Client: My target is a bacterial RelE/ParE family toxin from a type II toxin-antitoxin system.

Its sequence: MFYKVLYKKEAKKFIKKNKIYGIKFMKAFDEISKDKNKIFEYDIKKYIHKDYYDIFRMRIGDYRAIFRIIDTEIVILVFDIDSRGEIYKK

My starting minibinder: QKLKEKKFEFYAKLYDEESGNSFERYIEITMSADKEEAEKDIEEFADKIYDALMELEEFEPEAEEIKELKRKAYSAAANLFMEFDKKLNQ

A model of the two together, with the target as the first chain:
Amino acid sequence: MFYKVLYKKEAKKFIKKNKIYGIKFMKAFDEISKDKNKIFEYDIKKYIHKDYYDIFRMRIGDYRAIFRIIDTEIVILVFDIDSRGEIYKK
Amino acid sequence: QKLKEKKFEFYAKLYDEESGNSFERYIEITMSADKEEAEKDIEEFADKIYDALMELEEFEPEAEEIKELKRKAYSAAANLFMEFDKKLNQ
């Protein structure tokens, strides 16, 4: 079963602005949506969030994506993608 | 630091009879042997693949034909990015 990948507004803005890394992240999430074992092929760490316990951070190059895997909805929800050194609330 | 010249392409065509919408993209680029020109070629290809992916968002996303075209677009970009990364490490 394939997970649906949804990008929130801030993630969409990044992908449009930086298409090389945007496509790299989109491809990574597409691969994970089809086979969750692909998570282990990427630099993913748990992201500490006050409201959610299933939030993760994927790093590719100087950028990272904040996302959630929601098994009950069969969805990967990407909140934001941004450069190193930014303080991120979303 | 010369990269070997290499050709990369993406072709997809679709006509949606129900909506009357059509999609056709042929994207071809030759990655230059020169490193600086190759970087420009990669950015150009990424722009074109991104535009194709965004146009595909206007079709029925659950249709198998659309899913397959998106997968082909991701693969085309990934092949180029991977070849460039390999050449940089030579």

Where do they meet?

Consultant: At a mostly helical site, where target I15, I20, I23 and M26 offer hydrophobic surface among lysines and D30. The binder faces it with two helices. All structures and binding effects here, however plausible, are computed rather than measured. Each variant is compared with the best design so far, the reference.

Client: Does the variant with L53->V, E62->Q and A78->Q bind more tightly or more loosely than the start?

Consultant: More loosely, by prediction. Binder L53 in helix 1 and E62 in a loop graze target M26 and K4 respectively, while A78 in helix 2 rests against target K27. The variant has no reliable placement, and no single substitution can be blamed.

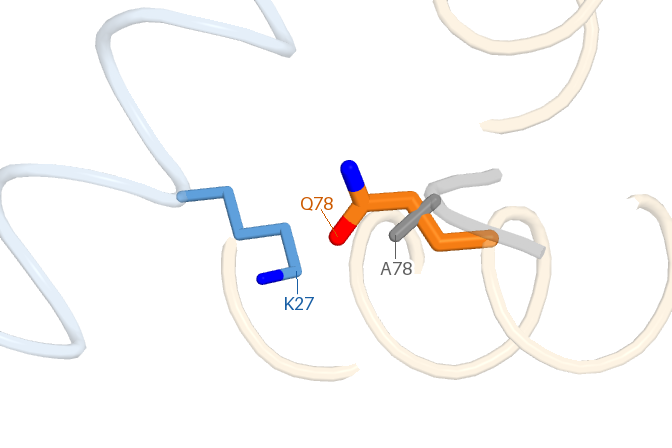
Binder A78->Q on the earlier pose beside target K27, with the old side chain gray, the new orange and target residues blue. Each close-up shows one of several predicted models, with close polar atoms joined by dashes; the text follows the consensus of the predictions, so the two can differ.

Client: With I27->V, E68->K and Y74->K, does it still hold on as well?

Consultant: No, its predicted hold is weaker. Binder I27 in strand 2 and E68 in helix 2 lack steady contacts, but Y74 in helix 2 covers target M26, K27 and D30. Losing that ring may matter, though the new contacts are unresolved.

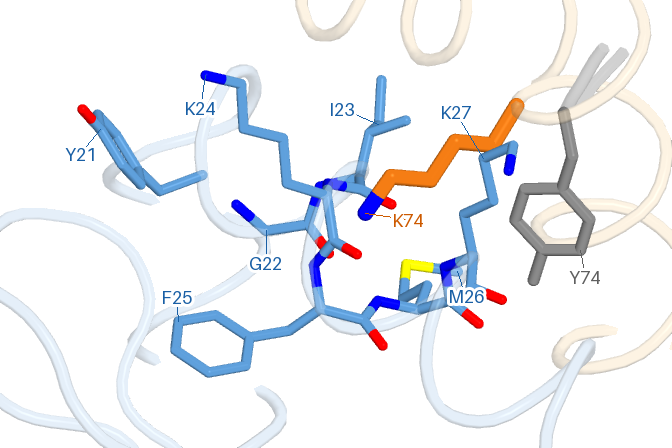
Binder Y74->K on the earlier pose, near target I23, M26 and K27.

Client: Does A77->V strengthen or weaken the complex?

Consultant: It weakens the modelled complex. Binder A77 in helix 2 just brushes target I23. Branched valine may crowd that spot or suit the helix less, but no dependable arrangement emerges.

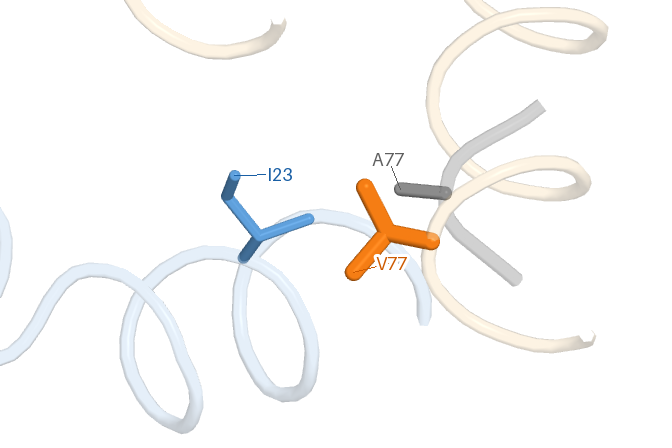
Binder A77->V beside target I23.

Client: Is binding tighter or looser with I27->V, Y74->K and A78->L?

Consultant: Looser, as computed. Binder Y74 and A78 both meet target K27, so this reshapes a shared patch while also altering the strand. The variant's placement is uncertain, and the effects cannot be separated.

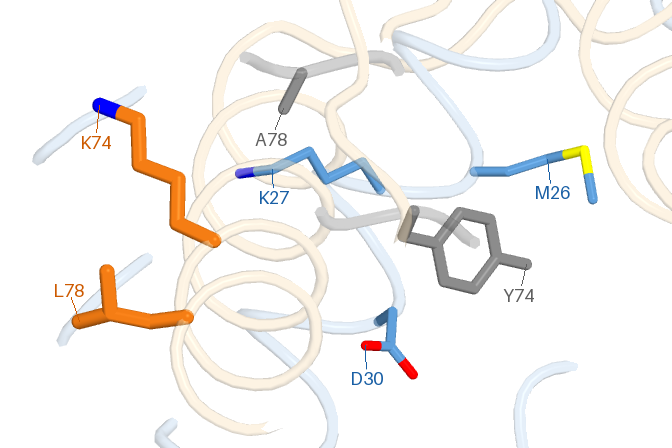
Binder Y74->K and A78->L on the earlier pose, with target M26, K27 and D30.

Client: Does D85->L hold the target as well as before?

Consultant: No, less well in the prediction. Binder D85 in helix 2 lightly touches target K24. Leucine's contacts are unclear, but it plausibly forfeits a charge attraction.

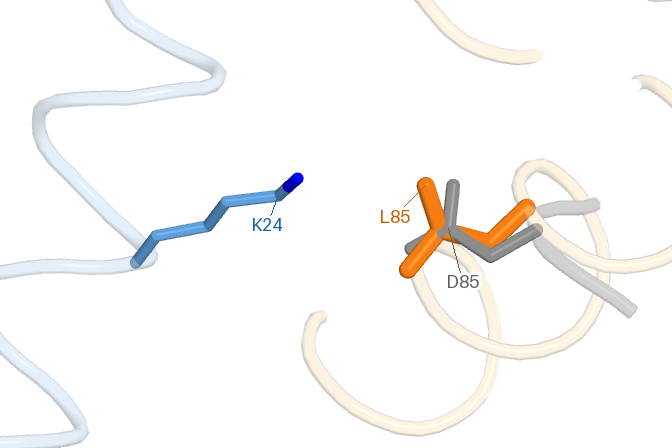
Binder D85->L on the earlier pose, beside target K24.

Client: What does F81->L do to the complex?

Consultant: It is predicted to weaken it. Binder F81 in helix 2 spans target I20, I23 and K24. The variant finds no convincing fit, perhaps because leucine cannot cover what the ring does.

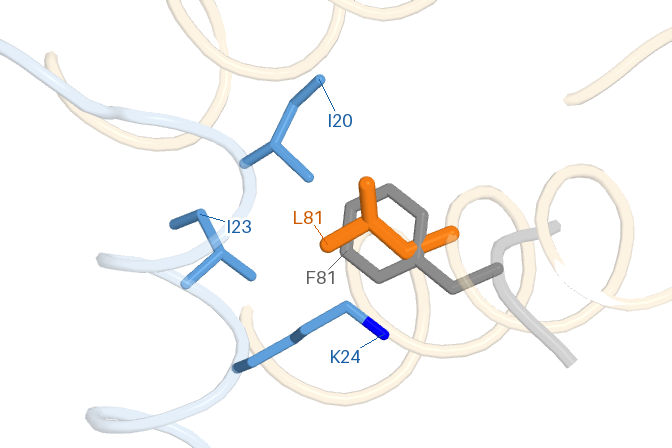
Binder F81->L with target I20, I23 and K24.

Client: Does A78->L alone bind more tightly or more loosely?

Consultant: More tightly, by prediction, and it becomes the reference. Alanine meets only target K27; leucine also reaches K24, probably using the hydrocarbon stems of both lysines. Binder Y50 trades target K16 for M26, while binder E62 gains target F2 and binder K67 gains target K34.

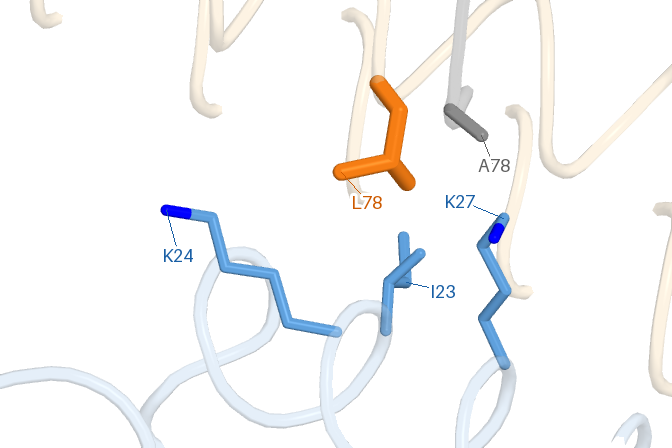
Binder A78->L with target I23, K24 and K27.

Client: Does adding P61->M preserve that hold?

Consultant: Yes, the expected hold is about the same. Binder P61, in the loop, grazes target F2. Methionine makes no lasting contact, and binder E62 loses F2, suggesting that this edge contributes little. The reference keeps proline.

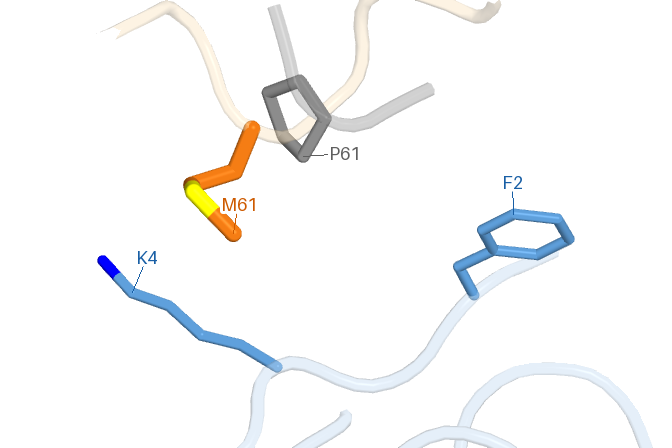
Binder P61->M near target F2 and K4.

Client: Do L53->F, E62->N and K67->L strengthen or weaken the complex?

Consultant: They weaken it greatly in the model. Binder L53 skims target M26, E62 meets target F2, and K67 in helix 2 lies against target F2 and K34. Added bulk or lost charges could be responsible, but there is no trustworthy structure to tell.

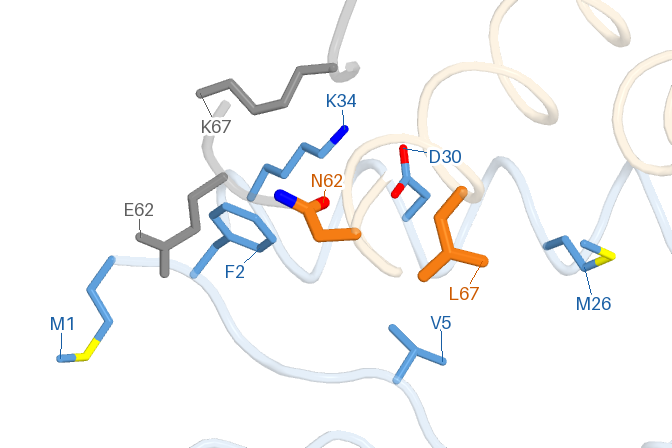
Binder K67->L and E62->N on the earlier pose, near target F2, M26, D30 and K34.

Client: Is N79->D tighter or looser?

Consultant: Neither; predicted binding is about equal. Neither side chain steadily touches the target from this helix 2 position, which may explain the tolerance. The reference keeps N79.

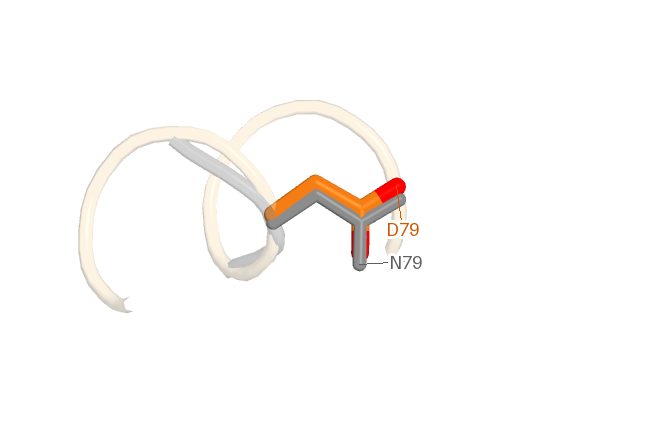
Binder N79->D, with no target residue close enough to draw.

Client: Does the hold survive K67->A, Y74->E and A77->L?

Consultant: No, the computed hold is far weaker, with no settled placement. Binder K67 normally meets target F2 and K34, Y74 covers target I23, M26, K27 and D30, and A77 brushes I23. Glutamate might repel D30, though lost packing or crowding could also contribute.

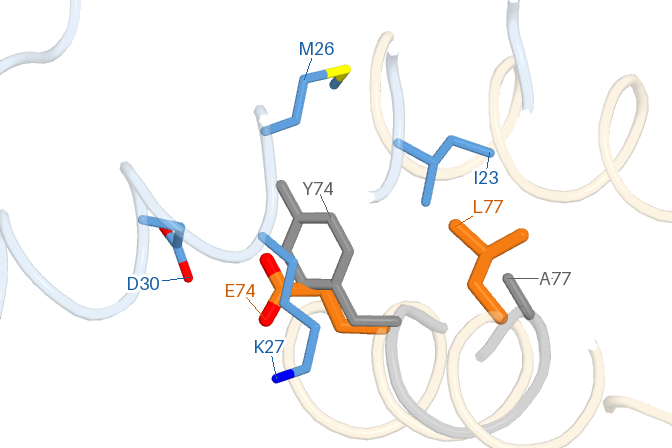
Binder Y74->E and A77->L on the earlier pose, with target I23, M26, K27 and D30.

Client: Is the complex stronger or weaker with A46->Y?

Consultant: Much weaker, by prediction. Binder A46 in helix 1 sits against target K19. The variant cannot be placed reliably; a ring may simply not fit there.

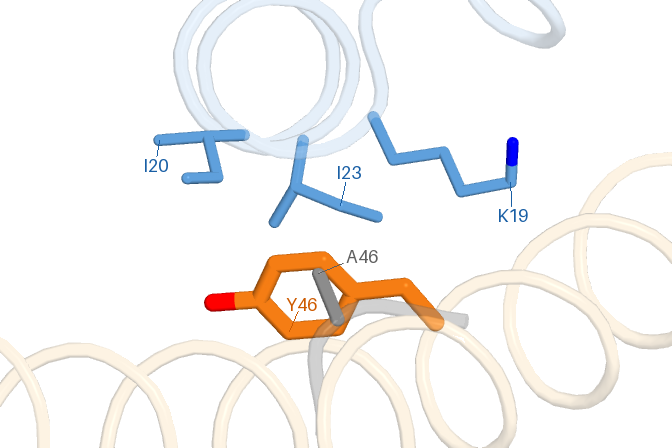
Binder A46->Y with target K19, I20 and I23.

Client: Do N21->D, E57->D and E62->K tighten or loosen binding?

Consultant: They are expected to loosen it. Binder N21 in strand 2 and E57 in helix 1 have no steady partners, whereas E62 touches target F2. The charge reversal is a suspect, but with the new geometry unknown, the contacts do not settle it.

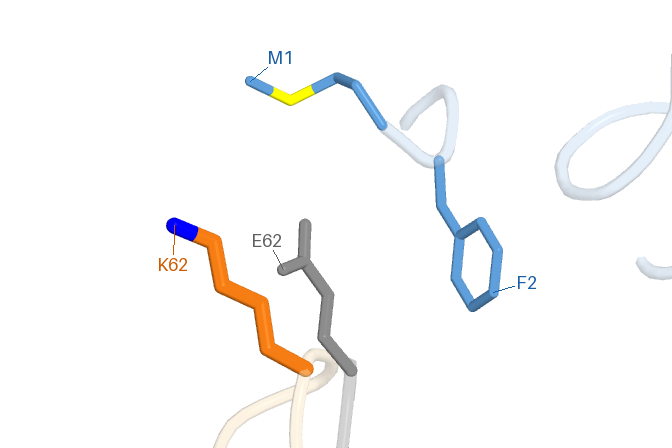
Binder E62->K near target M1 and F2.

Client: Does A46->L hold on as well as the reference?

Consultant: No, far less well in the model, and without a clear fit. Both leucine and tyrosine fare badly where alanine meets target K19, which points to limited room.

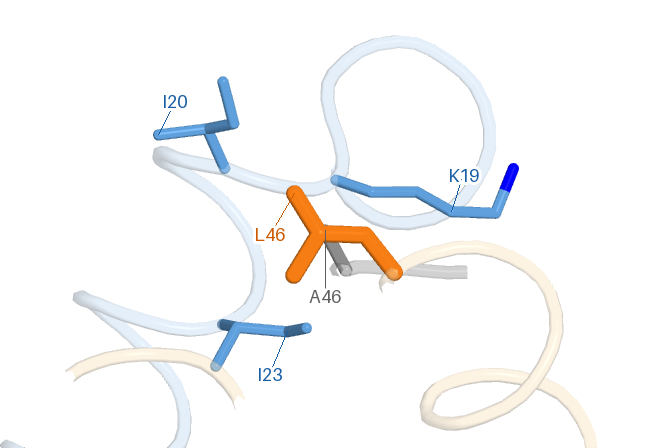
Binder A46->L with target K19, I20 and I23.

Client: Do I42->Y, I66->V and Y74->K strengthen or weaken the complex?

Consultant: They greatly strengthen the predicted complex, making this the reference. In binder helix 1, Y42 keeps isoleucine's contact with target I20. In helix 2, position 66 still has no steady partner, and K74 only grazes target D30, giving up tyrosine's broad coverage.

The binder also shifts. Its A46 gains target I20, Y50 trades target M26 for K16, and S75 hydrogen-bonds to target D30, while binder E62 and K67 leave target F2. This seating may explain the gain, but no substitution earns sole credit, and Y74->K also appears in poorer variants.

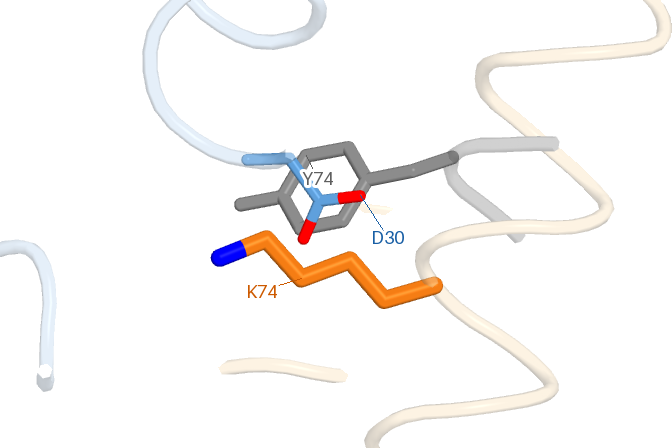
Binder Y74->K beside target D30, with the old binder laid onto the new pose.

Client: Is binding tighter or looser with D47->K, Y50->F and F81->Y?

Consultant: Far looser, as computed. In helix 1, binder D47 forms a salt bridge with target K19; K47 still touches it but pairs like charges. Binder F50 retains tyrosine's contacts with target I15, K16 and K19, while Y81 keeps target I23 but loses I20. The lost bridge and reduced packing are both plausible causes.

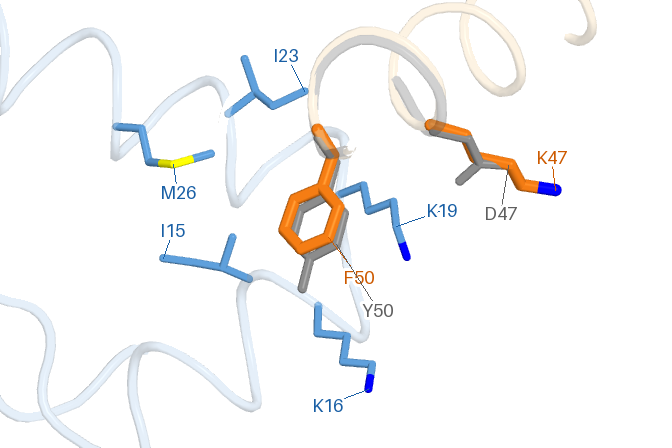
Binder Y50->F and D47->K near target I15, K16 and K19.

Client: Which design comes out best?

Consultant: The one carrying I42->Y, I66->V, Y74->K and A78->L. It is predicted to bind far better than the start, with a confidently modelled interface.

Its sequence: QKLKEKKFEFYAKLYDEESGNSFERYIEITMSADKEEAEKDYEEFADKIYDALMELEEFEPEAEEVKELKRKAKSAALNLFMEFDKKLNQ

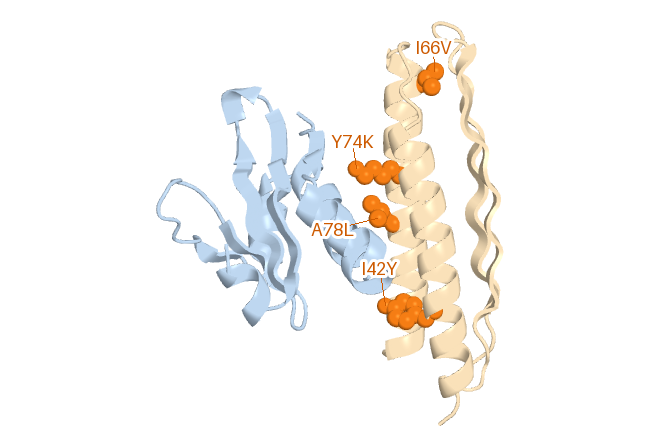
The final complex, with the target pale blue, the binder pale orange and side chains differing from the start as orange spheres.

Client: So what does this target want from a binder?

Consultant: The predictions favor a hydrophobic center with polar partners around it. Binder Y42, I49, L53 and aromatic F81 cover target I20, I23 and M26, and Y50 lays its ring against target I15, K16 and K19. Leucine at binder 78, the only substitution to help alone, ends up against target M26, K27 and D30, with binder M82 along K24 and K27.

Around these, acidic binder D47 and D85 pair with target K19 and K24 respectively. Binder S75 hydrogen-bonds to target D30 and K34, and binder N79 to target K27.

The predictions also favor keeping small alanines at binder 46 and 77. Avoid bulk at 46, leucine at 81 or 85 and, less certainly, positive charge at 47. Treat Y42, V66 and K74 as a set, since their modelled benefit is seen only together.